Student: A tyrosine sits among glutamates and prolines in a long loop of this DOMON-like domain-containing protein, and an antibody Fv is modelled against it.

The target sequence is: MASYELSAFDRFHAVSVVGAIEQQAPHTLNVGFWIRDPNQLIVWPQEVAAHPRQDFLWEETCFEIFVGVHDEDYYREINLSPSQAWQSYQFEEYRYPESMPPLAAYDIELNHLKRTHYGLNVSLDLGQFMQQHRLKWANLYLGLTAVLKTKEGMQYYAMQHSGKSADFHNKRDWLHQF

The starting Fv is: VH: DVQLQESGPSLVKPSQTLSLTCSVTGDSVTSHTWSWIRKFPGNRLEYMGYVSIRGKARYNPSLKSRISITRDTSKNQYYLDLNSVTTEDTATYYCANDWRDYWGQGTLVTVSA VL: DIVLTQSPATLSVTPGNSVSLSCRASQSVHNYLHWYQQKSHESPRLLIKFASTRVSGIPSRFSGSGSGTDFTLSINSVETEDFGMYFCQQIGSFPPTFGGGTKLEIK

Computed backbone of the complex, before any changes:
């Protein structure tokens, strides 16, 4: 298990976010997000029944996982809402195709998504994605991000912000190696 | 308001390189993925490829290594080069943004001896 | 490449009548299919995106339906300005591909 403190793009320090990553053989990815919000600034979306796929989750508080492939341009983005909605998107290279909403990925499945007292836990099945592309864990790298809707505005958290604007699709900022 | 305008020769001889320019106005060539699409006689459309927001190109495999798509950010233009043309490359060539909200008017290129 | 088969190749219709145009994909494209209209001497015009979402400014007589491999463009009460070519396009797998088109002409 590896953990990362996420930082806001703006100089916003009122909320801390930690993400932890664990691989589980053969193709299971477990991620936990832990939030410290002592002033209760985060606006949490209302919980829904079951785990529907839903677009535009980033318009509210949303946790995201980026799955990159070493030496390849394609990647997957997984959006996870505290509401229990989720979505997976496929990209063939940096923000391509530009469709809005992005094209859904059907080669990543949700095992479970659980809202906790301090955050969110998720388990993802990467089996179809990894098998179709003949990938092992060593071929992958991971980015963790969060969009936090706060009473003071939207805040964009990531492992790293290397660009001049908040851009979660910058592969340089996806720091986790397997 | 985004506008796209194709320019280049209307006649190219076999074995030569077809070179076209797309001039973009109303937006930056770095703001979107930009594509080339052609329409053959008989109304068959073919997606040729794109140049991405970051300047990388990707091509339809059917064109093999004959195709090059590039851009010039200072001129706000992007380009198509198709080498080793044959009469089968006779078509109307369009520039378009990715997923085709905006199209140029098209330019007919005839490949003939 | 994903092959899109449009039928019929030509459809003759009297203005005021309704028509349906078919597009079939060689494998599932989910809802990642667009419909275009192209009139003589004009560029293609996007009518329907994502199988069923009408683009802003497109008349309500145009509608799209279907998912997976079978898709339909419907035009209720065809008007004289609707005559021309209609193409479907898939965007679910690179390269994007187009159908062979349906010509809508006056009967």
């Amino acid at each position: 298990m590896a953990s990362y403190e996420l930082s806001a793009f703006d100089r916003f320090h009122a909320v801390s976010v930690v993400g932890a990553i664990e691989q589980q053989a053969p193709h299971t990815l477990n991620v936990g997000f832990w939030i410290r919000d002592p002033n209760q600034l985060i606006v949490w979306p209302q919980e829904v029944a079951a785990h529907p796929r839903q677009d535009f989750l980033w318009e509210e508080t949303c946790f995201e996982i980026f799955v990159g492939v070493h030496d390849e341009d394609y990647y997957r983005e997984i959006n996870l809402s505290p509401s229990q909605a989720w979505q997976s998107y496929q990209f063939e290279e940096y923000r391509y195709p530009e469709s809005m909403p992005p094209l859904a990925a059907y080669d990543i499945e949700l095992n479970h998504l659980k809202r906790t007292h301090y955050g969110l836990n998720v388990s993802l099945d990467l089996g179809q994605f990894m098998q179709q592309h003949r990938l092992k864990w060593a071929n992958l790298y991971l980015g963790l991000t969060a969009v936090l809707k706060t009473k003071e505005g939207m805040q964009y958290y990531a492992m790293q912000h290397s660009g001049k604007s908040a851009d979660f699709h910058n592969k340089r900022d996806w720091l986790h190696q397997f | 308001d985004v506008q796209l305008q194709e320019s280049g020769p209307s006649l190219v001889k076999p074995s030569q390189t077809l070179s076209l320019t797309c001039s973009v106005t109303g937006d930056s060539v770095t703001s979107h993925t930009w594509s080339w699409i052609r329409k053959f006689p008989g109304n068959r459309l073919e997606y040729m490829g794109y140049v991405s927001i970051r300047g990388k190109a990707r091509y339809n495999p059917s064109l093999k290594s004959r195709i090059s798509i590039t851009r010039d950010t200072s001129k706000n233009q992007y380009y198509l080069d198709l080498n080793s043309v044959t009469t089968e490359d006779t078509a109307t060539y369009y520039c378009a943004n990715d997923w085709r909200d905006y199209w140029g008017q098209g330019t007919l290129v005839t490949v003939s001896a | 490449d994903i092959v899109l088969t449009q039928s019929p190749a030509t459809l003759s219709v009297t203005p005021g009548n309704s028509v349906s145009l078919s597009c079939r994909a060689s494998q599932s494209v989910h809802n990642y299919l667009h419909w275009y209209q192209q009139k003589s001497h004009e560029s293609p015009r996007l009518l329907i995106k994502f199988a069923s979402t009408r683009v802003s400014g497109i008349p309500s007589r145009f509608s799209g339906s279907g998912s997976g491999t079978d898709f339909t463009l419907s035009i209720n009460s065809v008007e004289t300005e609707d005559f021309g070519m209609y193409f479907c396009q898939q965007i679910g797998s690179f390269p994007p591909t187009f159908g062979g088109g349906t010509k809508l002409e006056i009967k």

How do they meet?

Tutor: That tyrosine is target Y96, flanked by VH T33, VH Y50 and VL F94. VH supplies polar partners for the acidic D73, E92, E93 and E98, while VL aromatics cover the stretch from S99 to Y106. Binder residues carry VH or VL, unprefixed residues are the target's, and numbering runs sequentially along each chain. All structures and outcomes here are predictions, with no measured affinities behind them. Each mutant is compared with the parent sequence, the best design so far.

Student: What happens with VH T33V + VH Y50L + VL G92S + VL F94E?

Tutor: It is far inferior by the score, and no reliable pose emerges. In the parent sequence, VH T33, VH Y50 and VL F94 all rest against Y96, and VH Y50 also hydrogen-bonds to E93. Removing aromatic rings and bringing a carboxylate to an acidic loop plausibly hurts, though the substitutions cannot be judged separately.

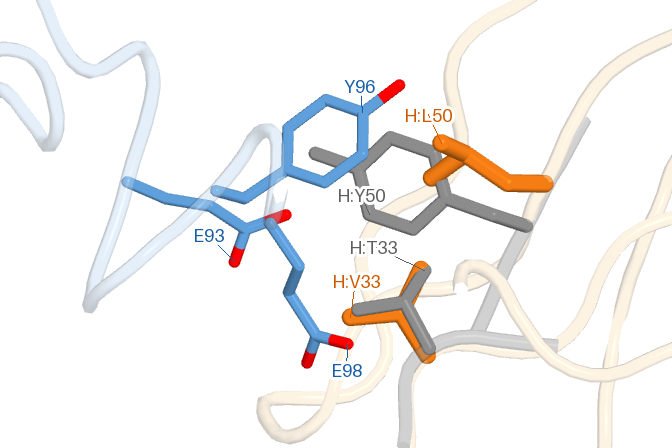
VH T33V + VH Y50L near target E93, Y96 and E98, with old side chains gray, new ones orange and target residues blue. Only one of the repeated predictions is pictured each time, with dashes for its possible hydrogen bonds; some don't hold up in repeat predictions, and the text doesn't count them.

Student: And VH Y50R + VH S52K + VH R54N + VL Y32N?

Tutor: By the score this is far inferior, with no dependable placement. It replaces the hydrogen-bond partners of E93, the VH arginine that touches Y94 and N170, and the VL tyrosine that covers L103 and bonds to the A104 backbone. Positive charge near E93 apparently cannot make up for all that.

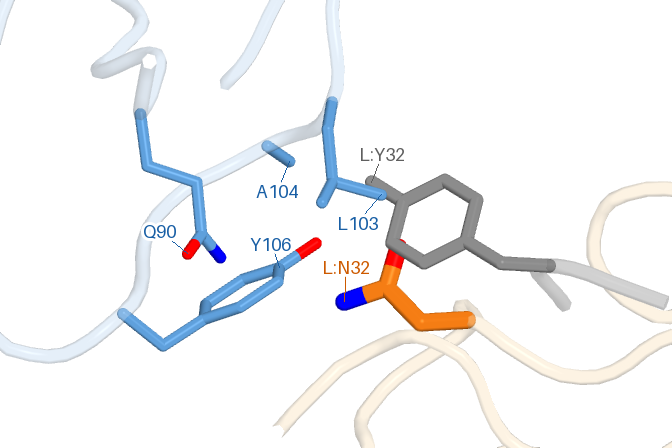
VL Y32N with target Q90, L103, A104 and Y106.

Student: What about VL F94M alone?

Tutor: That mutant is superior by the score and becomes the parent sequence. The flexible methionine lies against E92, whereas the phenylalanine lies against Y96. Elsewhere, VH Y47 gains a hydrogen bond to Y96, VH N97 gains one to E98, and VH R58 moves its salt bridge from E92 to D73. VH Y50 loses its bond to E93, and VH D98 leaves Y96. The benefit may come from this wider resettling.

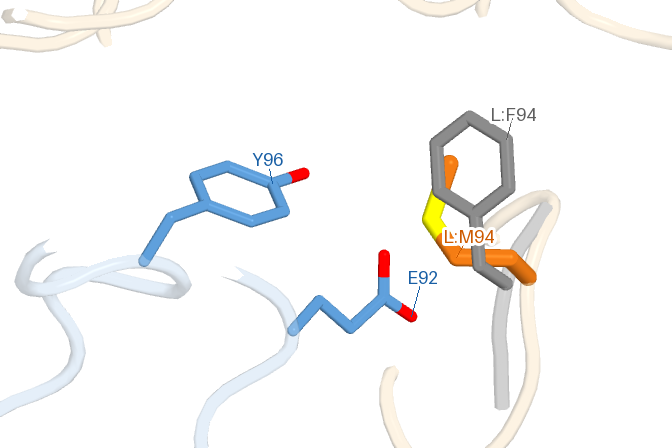
VL F94M with target E92 and Y96.

Student: How does VL G92L fare?

Tutor: It comes out far inferior by the score. The glycine has no steady target contact, and the mutant has no trustworthy pose, so contacts do not explain the drop. Leucine adds bulk and restricts the backbone, which this version of CDR-L3 may not accommodate.

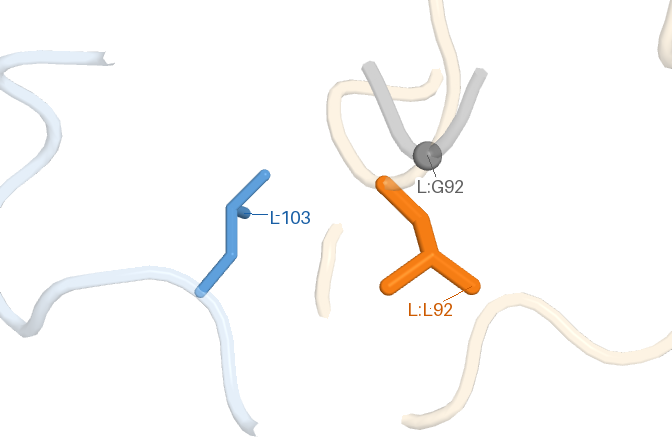
VL G92L beside target L103.

Student: And VL H30Y?

Tutor: The score puts it far below the parent sequence. The histidine rests against Y106, and with tyrosine the complex is no longer placed with confidence. Another aromatic ring seems a reasonable partner for Y106, so that contact offers no clear explanation.

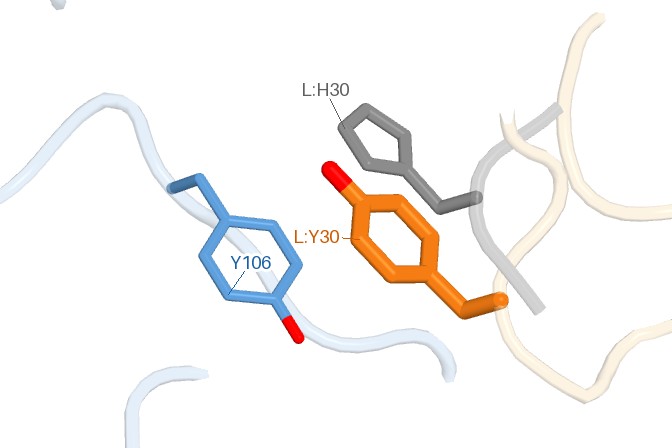
VL H30Y beside target Y106.

Student: What comes of VH D101N + VL H30Y + VL G92L + VL M94F?

Tutor: It is far superior by the score and takes over as the parent sequence. VL Y30 lies against Y106, and VL L92 grazes Q90, E92 and L103. The restored VL F94 meets Y96 again and hydrogen-bonds to E92 through its backbone. VH Y50 regains its bond to E93 and VH R58 returns from D73 to E92, while the bonds from VH Y47 to Y96 and VH S52 to E93 disappear. VH N101 makes no steady contact, but it removes a negative charge from a binder facing an acidic site.

Student: So substitutions that are inferior alone can belong to a superior combination?

Tutor: Yes. VL Y30 and VL L92 may need phenylalanine at VL 94, asparagine at VH 101, or each other; this mutant cannot tell us which.

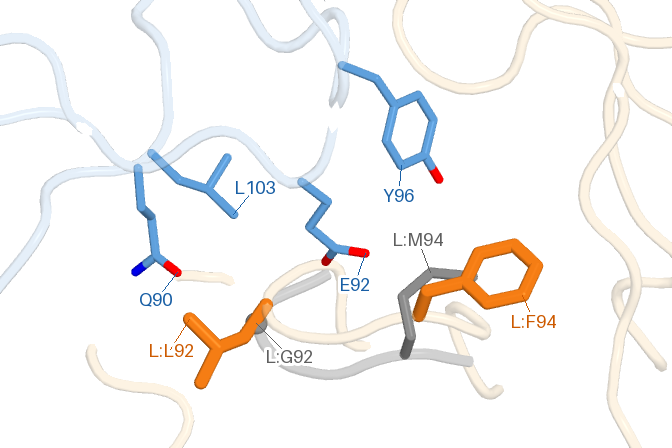
VL M94F + VL G92L with target Q90, E92, Y96 and L103.

Student: What does VL F50V do?

Tutor: It leaves the design far inferior by the score. Phenylalanine lies against P101, a favorable pairing of aromatic and proline rings, while the shorter valine keeps no steady contact. VL F94 also loses its hold on E92 and Y96, suggesting that the ring at VL 50 helps seat the rest of VL.

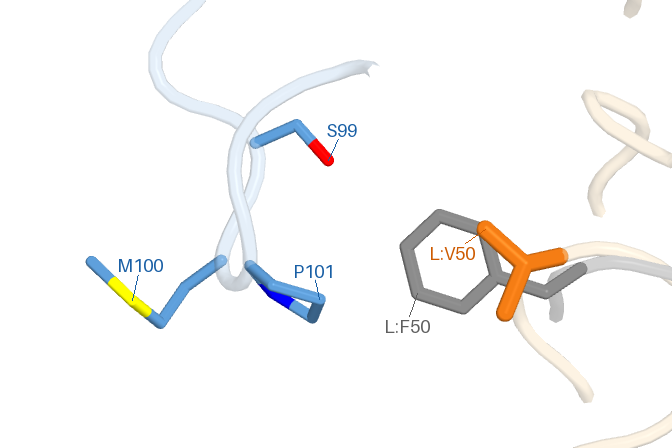
VL F50V with target S99, M100 and P101.

Student: How about VH R54S + VH N97D + VL I91L + VL L92F?

Tutor: This one is inferior by the score. VH D97 puts a negative charge beside E98, where asparagine offers a hydrogen bond, and VH R100 loses its salt bridge to that glutamate. VH S54 gives up Y94 and bonds to E93, as does VH S52, while VH Y50 loses E93. VL F92 reaches Y106, and VL L91 only brushes L103. Repulsion at E98 is a plausible cost, but it is not isolated.

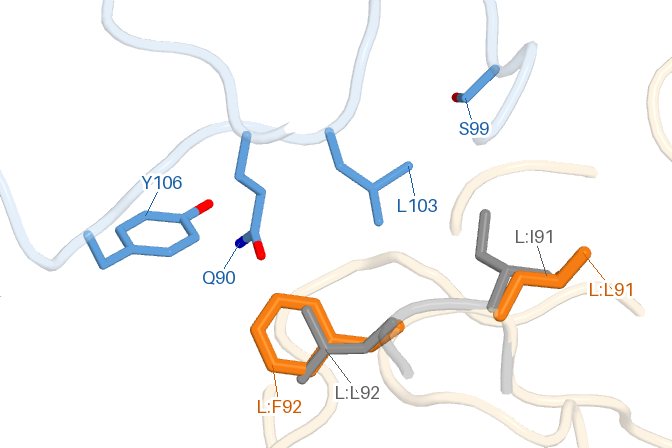
VL L92F + VL I91L with target Q90, S99, L103 and Y106.

Student: And VL Y30F + VL L92A?

Tutor: Far inferior by the score. VL F30 still meets Y106, and VL A92 still skims E92 and L103, though no longer Q90. The backbone bond from VL F94 to E92 goes. These small contact changes hardly account for so large a drop; the hydroxyl or the leucine's bulk may help position the loops.

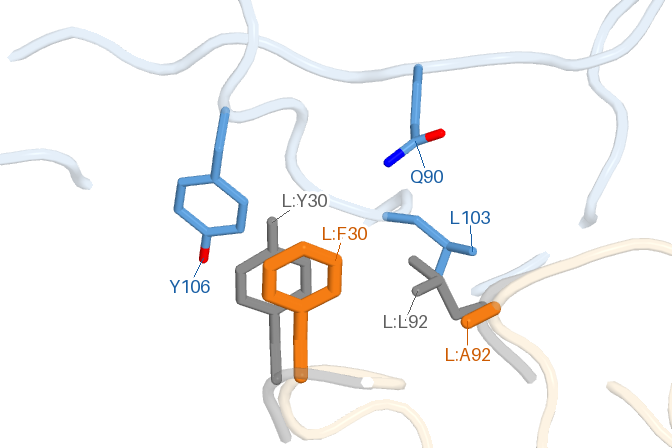
VL L92A + VL Y30F with target Q90, L103 and Y106.

Student: Where does VH T33M + VL F50Y land?

Tutor: It lands far below the parent sequence by the score. Methionine lies against Y96 and E98 and keeps the backbone bond to E98, but loses the bond made by threonine's hydroxyl. VL Y50 adds contact with M100 and a bond to the P101 backbone, while VL F94 loses its bond to E92. The added packing may be worth less than the polar contacts given up.

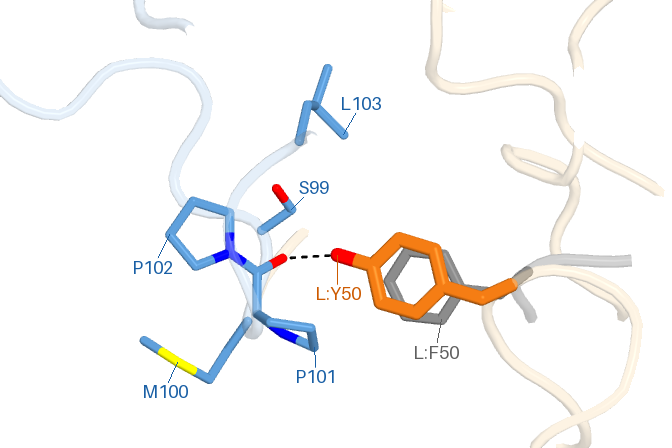
VL F50Y with target S99, M100, P101, P102 and L103.

Student: What about VH D98E + VL P96M?

Tutor: The mutant is superior by the score, so it is the new parent sequence. Proline at VL 96 only just reaches target Y96, whereas methionine settles against both Y96 and P97. VH 98 has no steady contact with either side chain. A longer nonpolar group filling space beside the target's rings is the likelier explanation, though neither substitution appears alone.

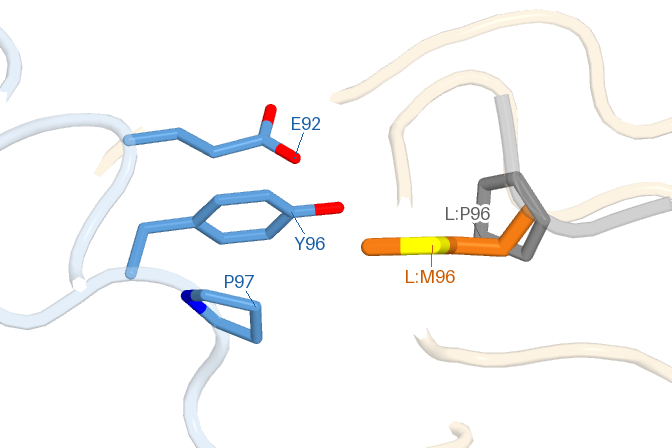
VL P96M with target E92, Y96 and P97.

Student: And VH R54K + VH K56L + VH N97P + VL F50Y?

Tutor: By the score it is far inferior, and its pose is uncertain. Leucine cannot keep the salt bridge from VH K56 to D73, nor proline the hydrogen bond from VH N97 to E98. The contacts of VH R54 with Y94 and N170, and of VL F50 with M100 and P101, are also at stake. Losing partners for the acids is a reasonable suspect.

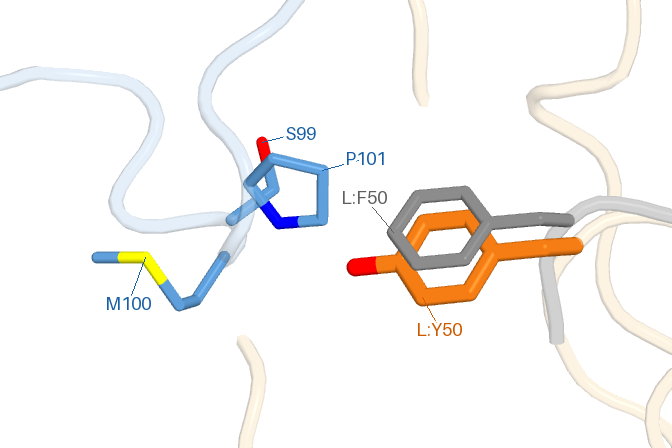
VL F50Y near target S99, M100 and P101.

Student: How does VH Y50K + VH R58L + VL Y30E + VL S93P compare?

Tutor: It is far inferior by the score, without a convincing pose. The substitutions remove the VH ring against E93 and Y96, the salt bridge to E92, and the VL ring against Y106. Proline also constrains the backbone at VL 93, which lightly touches E92. Any of these could contribute.

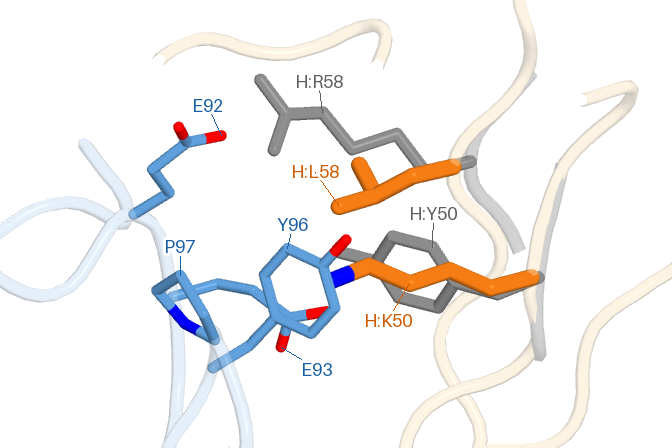
VH Y50K + VH R58L laid onto the earlier design's pose, with target E92, E93, Y96 and P97.

Student: What happens with VH T33M + VH R58P?

Tutor: The score rates it far inferior, and no firm pose is found. VH T33 touches Y96 and gives its hydroxyl to E98, while VH R58 pairs with E92. Neither replacement can make those polar side-chain contacts, and proline may also distort the backbone.

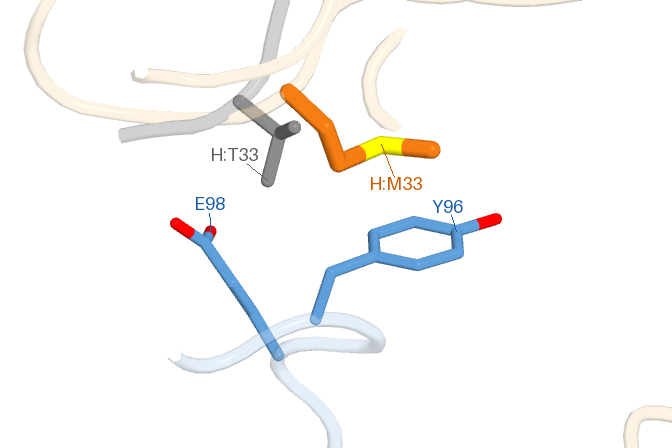
VH T33M with target Y96 and E98.

Student: And VH W99Y + VL F94G?

Tutor: That pair is far inferior by the score, with no reliable arrangement. The tryptophan spans Y96, P97, E98 and S99, a surface that tyrosine's smaller ring may cover less well. Glycine removes the VL ring against Y96 altogether, so both substitutions probably thin the packing around that residue.

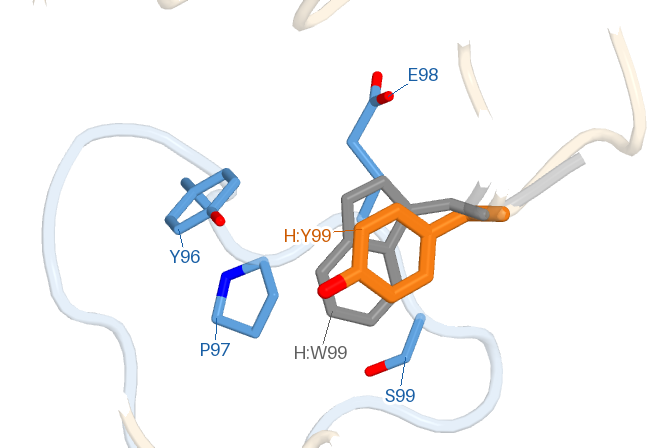
VH W99Y with target Y96, P97, E98 and S99.

Student: What of VH N97S + VL F94I?

Tutor: It is far inferior by the score, and the model cannot place it confidently. Serine may be too short to bond to E98 as asparagine does. Branched isoleucine may disturb the VL 94 contacts with Y96 and E92. Since methionine is superior there in an earlier background, I would not conclude that a ring is always required.

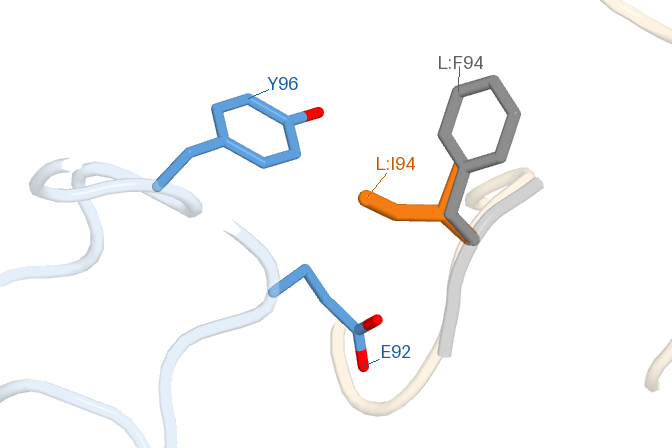
VL F94I with target E92 and Y96.

Student: How does VH Y50H + VH R58K + VL F50Y + VL I91F do?

Tutor: It is inferior by the score. VH H50 keeps Y96 but loses E93, which VH S52 picks up, and VH K58 preserves the salt bridge to E92. VL Y50 adds bonds to the M100 and P101 backbone, and VL F91 presses on S99 and L103. However, VL F94 and VL M96 both leave Y96, and VL F94 loses its bond to E92. Gains farther along the loop seem not to repay losses around Y96.

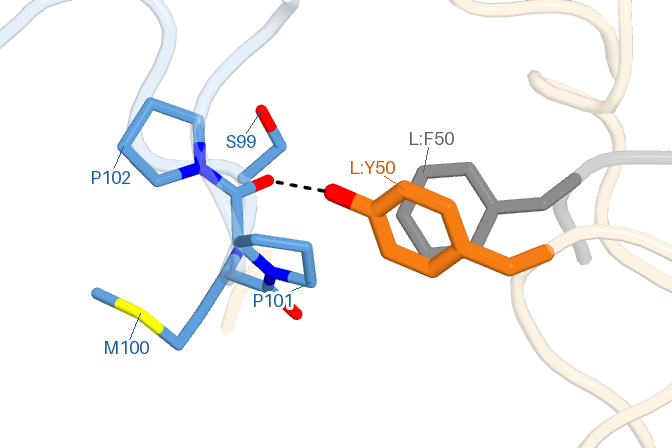
VL F50Y alongside target S99, M100, P101 and P102.

Student: Which design is best overall?

Tutor: The one carrying VH D98E + VH D101N + VL H30Y + VL G92L + VL P96M, with phenylalanine back at VL 94. It is far superior to the start by the score, and its predicted interface is confident.

Its sequence is: VH: DVQLQESGPSLVKPSQTLSLTCSVTGDSVTSHTWSWIRKFPGNRLEYMGYVSIRGKARYNPSLKSRISITRDTSKNQYYLDLNSVTTEDTATYYCANEWRNYWGQGTLVTVSA VL: DIVLTQSPATLSVTPGNSVSLSCRASQSVYNYLHWYQQKSHESPRLLIKFASTRVSGIPSRFSGSGSGTDFTLSINSVETEDFGMYFCQQILSFPMTFGGGTKLEIK

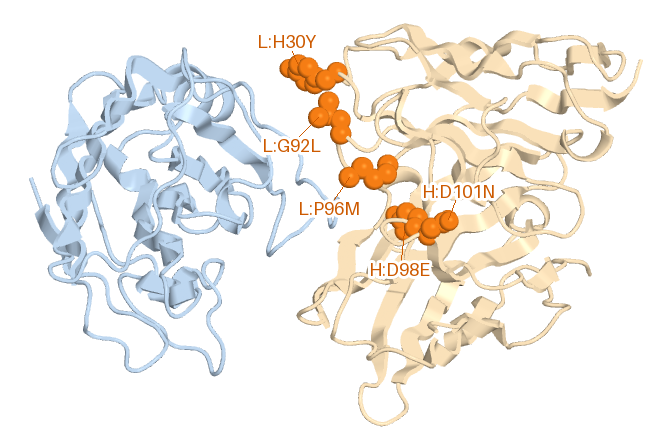
The whole final complex, with the target pale blue, the binder pale orange and side chains that differ from the start as orange spheres.

Student: So what does this target want from a binder?

Tutor: The predictions favor enclosing Y96 with VH T33, VH Y50, VH W99, VL F94 and VL M96, a mix of broad rings and smaller or flexible side chains. They favor hydrogen-bond donors for the acids, with VH H32, VH T33 and VH N97 at E98 and VH Y50 at E93, plus positive charges from VH K56 at D73 and VH R58 at E92. VH I53 and VH R54 cover Y94. Farther along, aromatics suit the surface: VL F50 on M100 and P101, VL Y32 on L103, and VL Y30 on Y106, the last in combination with its accompanying substitutions.

They disfavor shrinking VL F50 and, less certainly because those mutants combine substitutions, placing acids near the glutamates, removing their polar partners, or trading packing on Y96 for contacts elsewhere.